Reading a minibinder's interface with a YbjN domain protein

The starting design is a 67-residue minibinder that lays its first and third helices across the strands of its target, a YbjN domain-containing protein from Alphaproteobacteria. However plausible, the structures and binding effects here are predictions, not measurements.

Target: MSFIIAEAEDVVANPLDLVEQIVIANEWPFDRQTEDEMAVEITGKFCDFRLWFAWRPETAALHLSCALDMKVPAGRRANIYPLLAQLNERLWLGHFDLWTEESVPLFRHTLLVRGGPLTPEHVEEVVDIAVSECERAYPAFQFVIWGGKTADEAITAAMFETVGEA

Starting design: RRKRTKRELFAEFRRLREEAGNVDPESFRRHAVAAAPDADPDEMDFFMFQYKFIRHQRRALGDDDNQ

Predicted starting complex, target first:
Amino acid sequence: MSFIIAEAEDVVANPLDLVEQIVIANEWPFDRQTEDEMAVEITGKFCDFRLWFAWRPETAALHLSCALDMKVPAGRRANIYPLLAQLNERLWLGHFDLWTEESVPLFRHTLLVRGGPLTPEHVEEVVDIAVSECERAYPAFQFVIWGGKTADEAITAAMFETVGEA
Amino acid sequence: RRKRTKRELFAEFRRLREEAGNVDPESFRRHAVAAAPDADPDEMDFFMFQYKFIRHQRRALGDDDNQ
Repeated sequence: MSFIIAEAEDVVANPLDLVEQIVIANEWPFDRQTEDEMAVEITGKFCDFRLWFAWRPETAALHLSCALDMKVPAGRRANIYPLLAQLNERLWLGHFDLWTEESVPLFRHTLLVRGGPLTPEHVEEVVDIAVSECERAYPAFQFVIWGGKTADEAITAAMFETVGEA
Repeated sequence: RRKRTKRELFAEFRRLREEAGNVDPESFRRHAVAAAPDADPDEMDFFMFQYKFIRHQRRALGDDDNQ
């Protein structure tokens, strides 16, 4: 048995050049911090989302992190962990976690791009999914942090489809 | 009183970051206060968030030395 292995070359185009083109086209404020790192701000329905993209050429991996504009009070932190688990159970892409030092919820996702070139559509879709999932989850975080709800209650309140009919 | 646009805030952050180098967040704050004396509290919060966020993410991805 043998594998067909494409050559592992550093000539895989840096996808941040493509991300930058998309960011410019959408007029999102950004800073290309290094060849391999970019910060972007995207205004959403509930807050300004702060994104970070990172390229790792050695693994051909493109990383995306998106921070929600909120802080979890110390007294509510323990209530967030069950929420993270239940939110993540419902995701097809990425995951939520907590930046514990600053108590900021994050959405994070990594793409492996060695299997073929990214297209503008792929980048737009990943960004749209990340922002959309953050927007869908934002009320659930609010319900736990400020509404006194459990994770189950917060998700039910944020997602009325779970109690409706097919 | 002089509000920067988000684009201007990113440009100013880049300058402050390059001047300060890789330092702890409190040292970065002291530098930013001295080097951007016209920044209002919201603008300073932007700089500190960006600095901490980048630093945290680099550590989470294994780019920084372990403590």

On binder helix 1, Lys6, Phe10, Arg14 and Arg17 meet an acidic patch around target Asp31 and Glu41. Helix 3, including positions 46 to 61, covers target Trp52 and Trp99. Target residues are always labelled as such. Each mutant is made from, and compared with, the parent sequence, meaning the best design so far.

Q: F53V/Q57T/D63W replaces Phe53, packed against target Trp52 and Trp99; Gln57, hydrogen-bonded to target Ser65 and Arg108; and loop residue Asp63, paired with target Arg56. Is it worth synthesizing for tighter binding?

A: No, predicted binding is far worse. No reliable pose emerges, perhaps because shorter side chains at 53 and 57 cannot reach their partners.

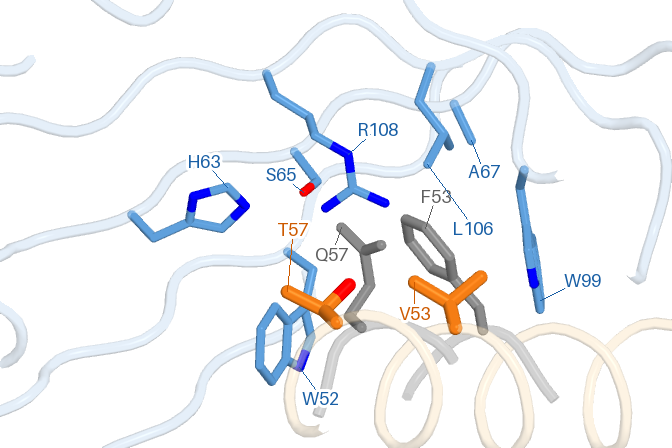
F53V/Q57T, with old side chains gray, new ones orange, and target residues including Trp52 and Trp99 blue. The close-ups each come from a single predicted structure, whose polar contacts are dashed; the text goes by what most predictions agree on, which may be fewer bonds.

Q: K52Y/Q57S/A60Y changes Lys52, salt-bridged to target Glu102, along with hydrogen-bonding Gln57 and Ala60, which grazes target Arg108. Does the binder hold on any differently?

A: Yes, its modelled hold is much weaker. Its placement becomes uncertain, and lost polar pairings may be why.

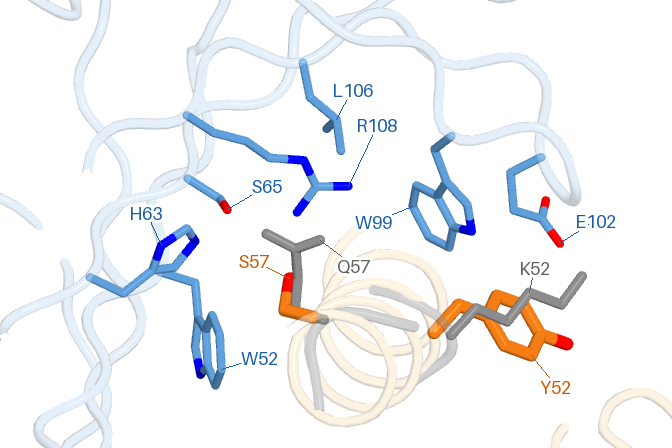
K52Y/Q57S near target Ser65, Glu102 and Arg108.

Q: F46L/A60S/L61Y alters Phe46, which brushes target Glu41 and Arg50, peripheral Ala60, and Leu61, resting on target Trp52 and His63. Does it make a better binder?

A: No, a far worse one is predicted. With no dependable structure, the cause stays open.

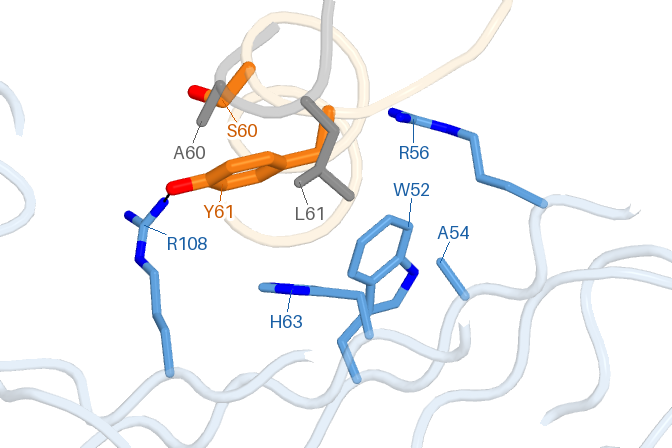
A60S/L61Y near target Trp52, His63 and Arg108.

Q: Q57T/L61Q replaces Gln57 and Leu61, both lying against target Trp52. Might it bind more poorly?

A: Yes, much poorer binding is expected, with no settled pose. Shortening the hydrogen-bonding residue while making its greasy neighbor polar may undo this patch.

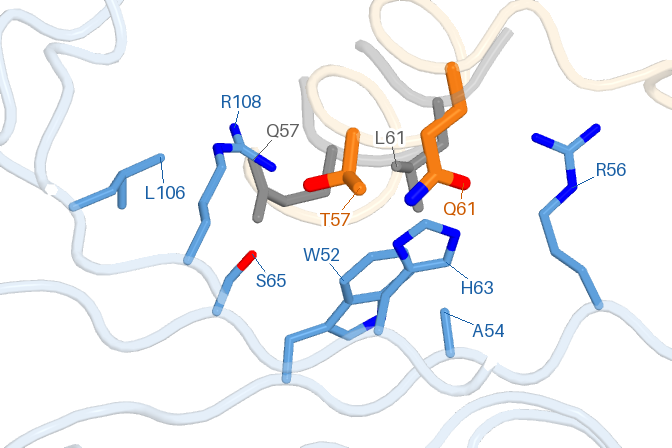
Q57T/L61Q near target Trp52, His63 and Ser65.

Q: R14M/H56F/L61Q changes Arg14, salt-bridged to target Asp31; His56, hydrogen-bonded to target Trp99; and Leu61, against target His63. Is it worth making for a tighter grip?

A: No, computed binding is far worse. The pose is unresolved, but neither methionine nor phenylalanine can supply the old polar bonds, which may contribute.

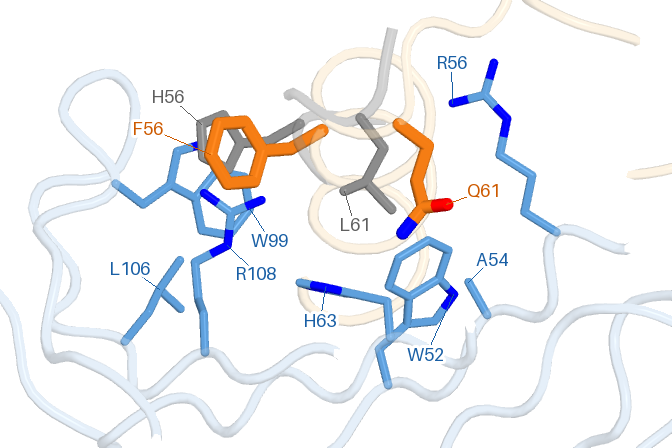
H56F/L61Q near target Trp99, Trp52 and His63.

Q: R14E/Q57Y replaces the partners of target Asp31 and Ser65, respectively. Does the hold change?

A: Yes, it is predicted to fall sharply, leaving no trustworthy pose. Glutamate probably repels target Asp31, and tyrosine may not fit where glutamine does.

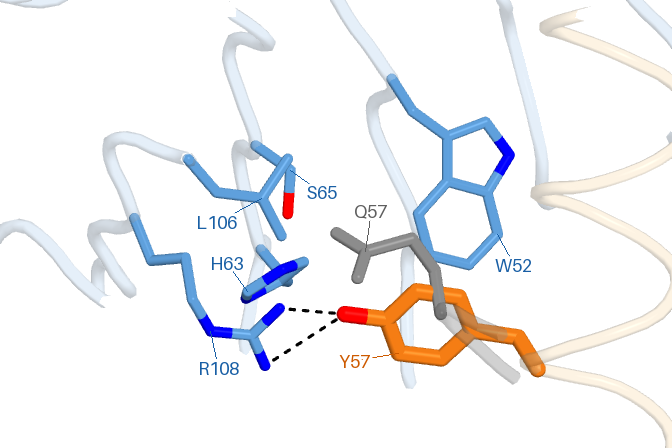
Q57Y near target Trp52, Ser65 and Arg108.

Q: F13Y/F46V/K52N alters Phe13, which skims target Asp31 and Gln33, lightly engaged Phe46, and Lys52, paired with target Glu102. Is this a better binder?

A: No, it is predicted to be worse. Asn52 still meets target Trp99 but lacks the salt bridge, and Lys6 loses its own to target Glu41. Weaker charge pairing is a likely cause.

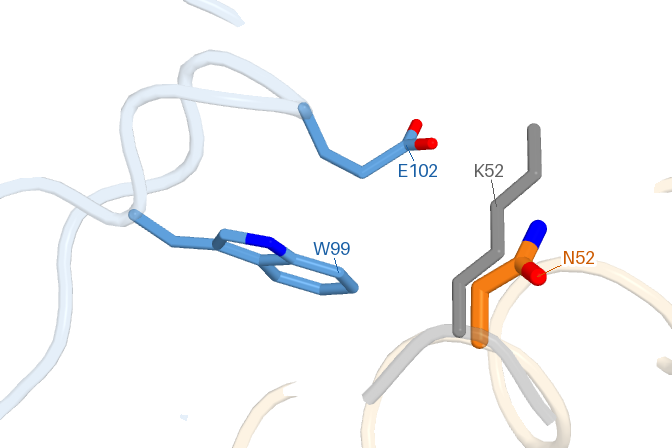
K52N beside target Trp99 and Glu102.

Q: R7S/H56Y/D65Y changes Arg7, just reaching target Pro29; His56, on target Trp99; and loop residue Asp65, without a steady partner. Might binding suffer?

A: No, it is expected to improve, and this becomes the parent sequence. Tyr56 lies against target Trp99, Leu106 and Arg108, hydrogen-bonding to the last, while Arg59 pairs with target Glu101. Ser7 and Tyr65 add no contacts, so Tyr56 is a plausible contributor, though it is not tested alone.

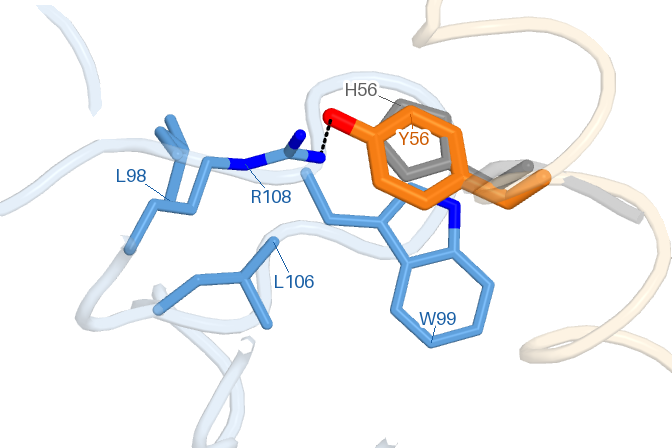
H56Y among target Trp99, Leu106 and Arg108.

Q: S7D/F13S/F46V swaps residues that only graze the target, near its Pro29, Asp31 and Arg50, respectively. Is it worth synthesizing for higher affinity?

A: No, predicted binding is much worse. Ser13 loses touch, while Asp7 and Val46 stay marginal. These small contact changes do not explain the drop.

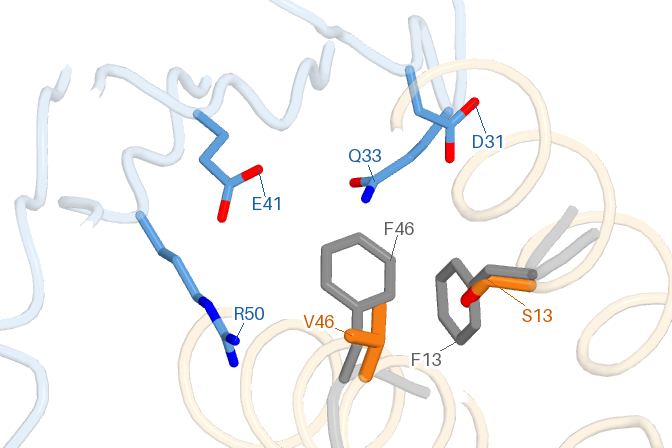
F13S/F46V near target Asp31, Gln33, Glu41 and Arg50.

Q: F46H/Y56F changes Phe46, at the fringe of target Glu41, and Tyr56, bonded to target Arg108. Does the binder grip differently?

A: Yes, its computed grip is far weaker, with no credible pose. Losing the tyrosine hydroxyl may matter, as may a more polar ring at 46.

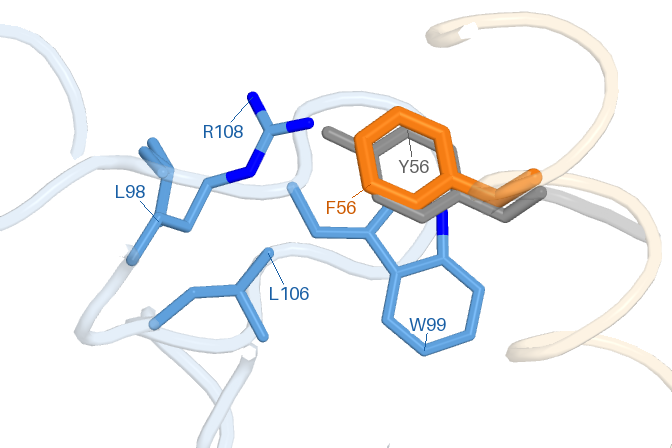
Y56F near target Trp99 and Arg108.

Q: S7R/Q57Y restores arginine near target Pro29 and replaces Gln57, bonded to target Ser65 and Arg108. Does this improve the binder?

A: No, it is modelled as far worse. Tyr57 instead meets target Ala54 and hydrogen-bonds to target Arg56, while Lys6 leaves target Glu41. The ring seemingly cannot use glutamine's site.

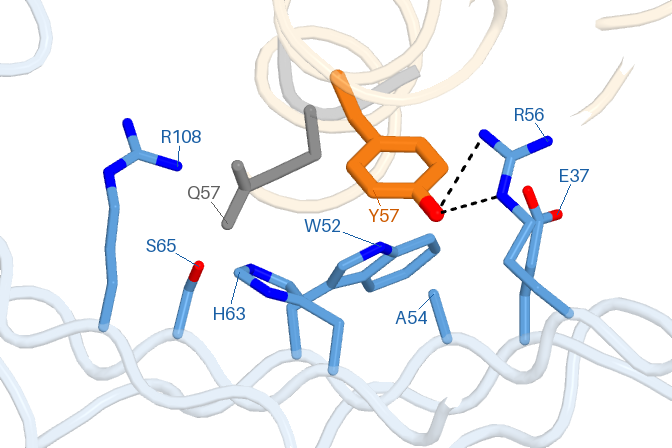
Q57Y near target Ala54, Arg56, Ser65 and Arg108.

Q: F10N/K52M/L61Y replaces Phe10, spread over target Pro29, Phe30, Asp31, Ala39 and Glu41, plus the partners of target Glu102 and His63. Might it bind less well?

A: Yes, far poorer binding is expected. No convincing complex forms, possibly reflecting the loss of Phe10's broad packing and Lys52's charge.

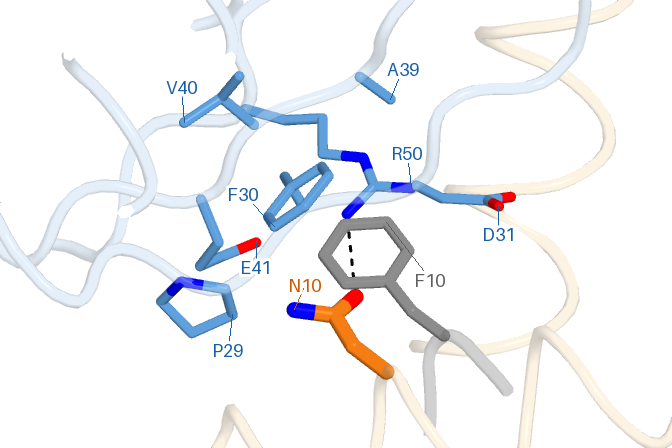
F10N near target Pro29, Phe30 and Ala39.

Q: Q50W/L61F enlarges Gln50, which skims target Gln33, Ala39 and Arg50, and Leu61, on target Trp52 and His63. Is it worth making for tighter binding?

A: Yes, likely so: predicted binding improves, making this the parent sequence. Trp50 covers target Ala39, Glu41 and Arg50 and hydrogen-bonds to that glutamate, against which Phe46 now also settles. Phe61 meets target Arg108 and makes a backbone hydrogen bond to target Arg56. The indole plausibly fills unused space while offering a donor, although neither swap is isolated.

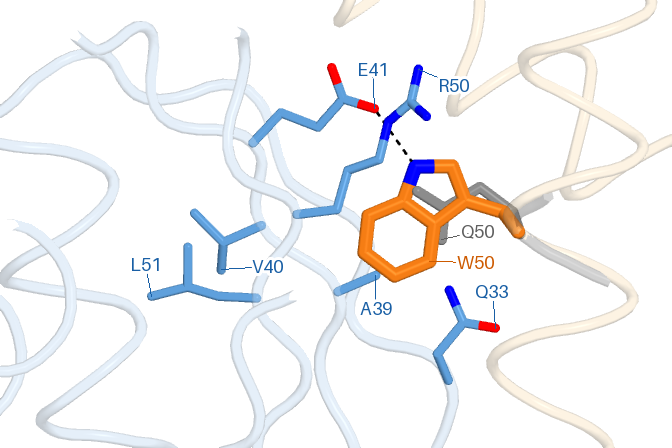
Q50W beside target Ala39, Glu41 and Arg50.

Q: R14Y/K52I replaces Arg14, bonded to target Asp31 and the backbone of target Arg32, and Lys52, paired with target Glu102. Does the hold differ?

A: Yes, it is predicted to weaken. Tyr14 merely brushes target Asp31, and Ile52 rests on target Trp99 and Glu102. Packing apparently cannot replace the salt bridges.

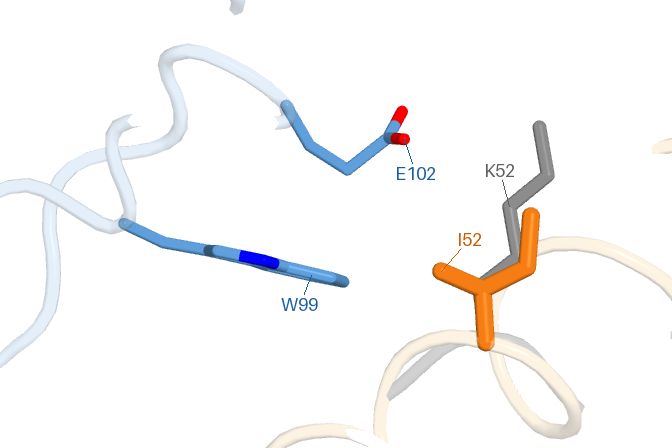
K52I beside target Trp99 and Glu102.

Q: I54T/A60I/F61L changes Ile54, against target Gln33; Ala60, now without a steady contact; and Phe61, on target Arg108. Does it make a better binder?

A: Yes, by prediction it does, and it becomes the parent sequence. Thr54 hydrogen-bonds to target Gln33, Ile60 grazes target Arg108, and Leu61 returns to target His63. Trp50 and Phe53 both gain contact with target Trp52. A better polar match and closer packing may share the credit.

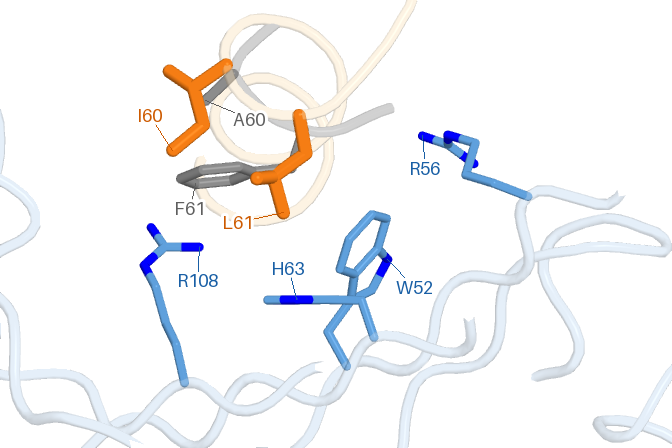
A60I/F61L near target Trp52, His63 and Arg108.

Q: T54E/Q57M replaces Thr54, bonded to target Gln33, and Gln57, bonded to target Ser65 and Arg108. Might it bind more poorly?

A: Yes, poorer binding is expected. Glu54 keeps the bond to target Gln33, and Met57 fits against target Trp52, His63 and Ser65. However, glutamine's hydrogen bonds vanish, as does Tyr56's to target Arg108, which probably accounts for the decline.

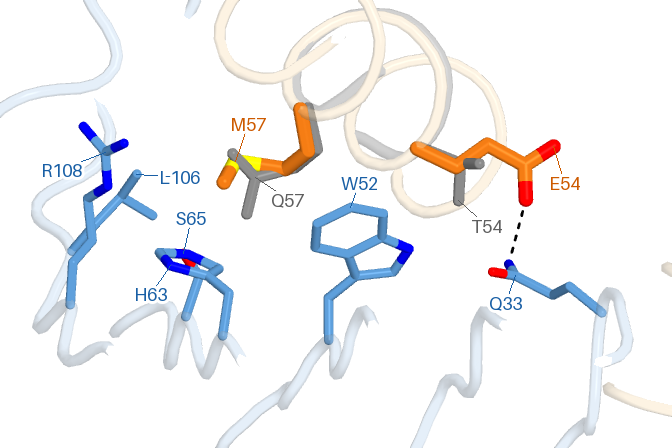
T54E/Q57M near target Gln33, Ser65 and Arg108.

The best design carries R7S/Q50W/I54T/H56Y/A60I/D65Y. It has a confidently modelled interface and is predicted to bind far better than the start.

Final design: RRKRTKSELFAEFRRLREEAGNVDPESFRRHAVAAAPDADPDEMDFFMFWYKFTRYQRRILGDDYNQ

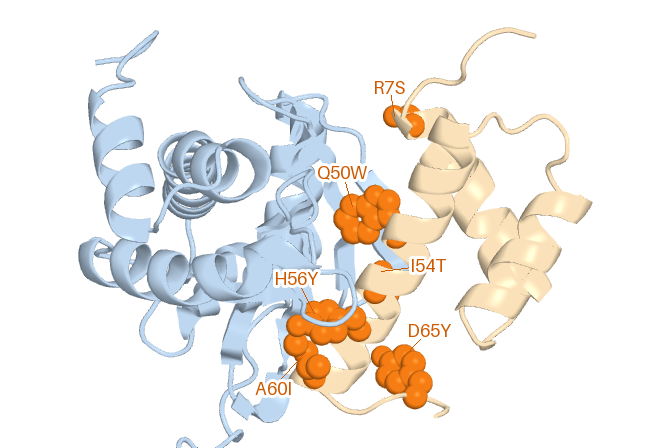
The final complex, with the target pale blue, the binder pale orange and side chains that differ from the start as orange spheres.

Against this target, the predictions favor aromatic packing ringed by polar partners. Phe10, Phe49, Trp50 and Phe53 cover the strands, with Leu61 on target His63. They favor hydrogen-bonding side chains of suitable reach: Trp50 for target Glu41, Thr54 for target Gln33, Tyr56 for target Arg108, and Gln57 for target Ser65 and Arg108. Positive charges at 6, 14, 17, 52, 58 and 59 complement the target's acidic residues.

The predictions argue against replacing Gln57, removing the charge at 14 or 52, placing glutamine or tyrosine at 61, or treating lightly contacting Phe13 and Phe46 as dispensable. Because every mutant combines swaps, these preferences for individual positions remain inferences.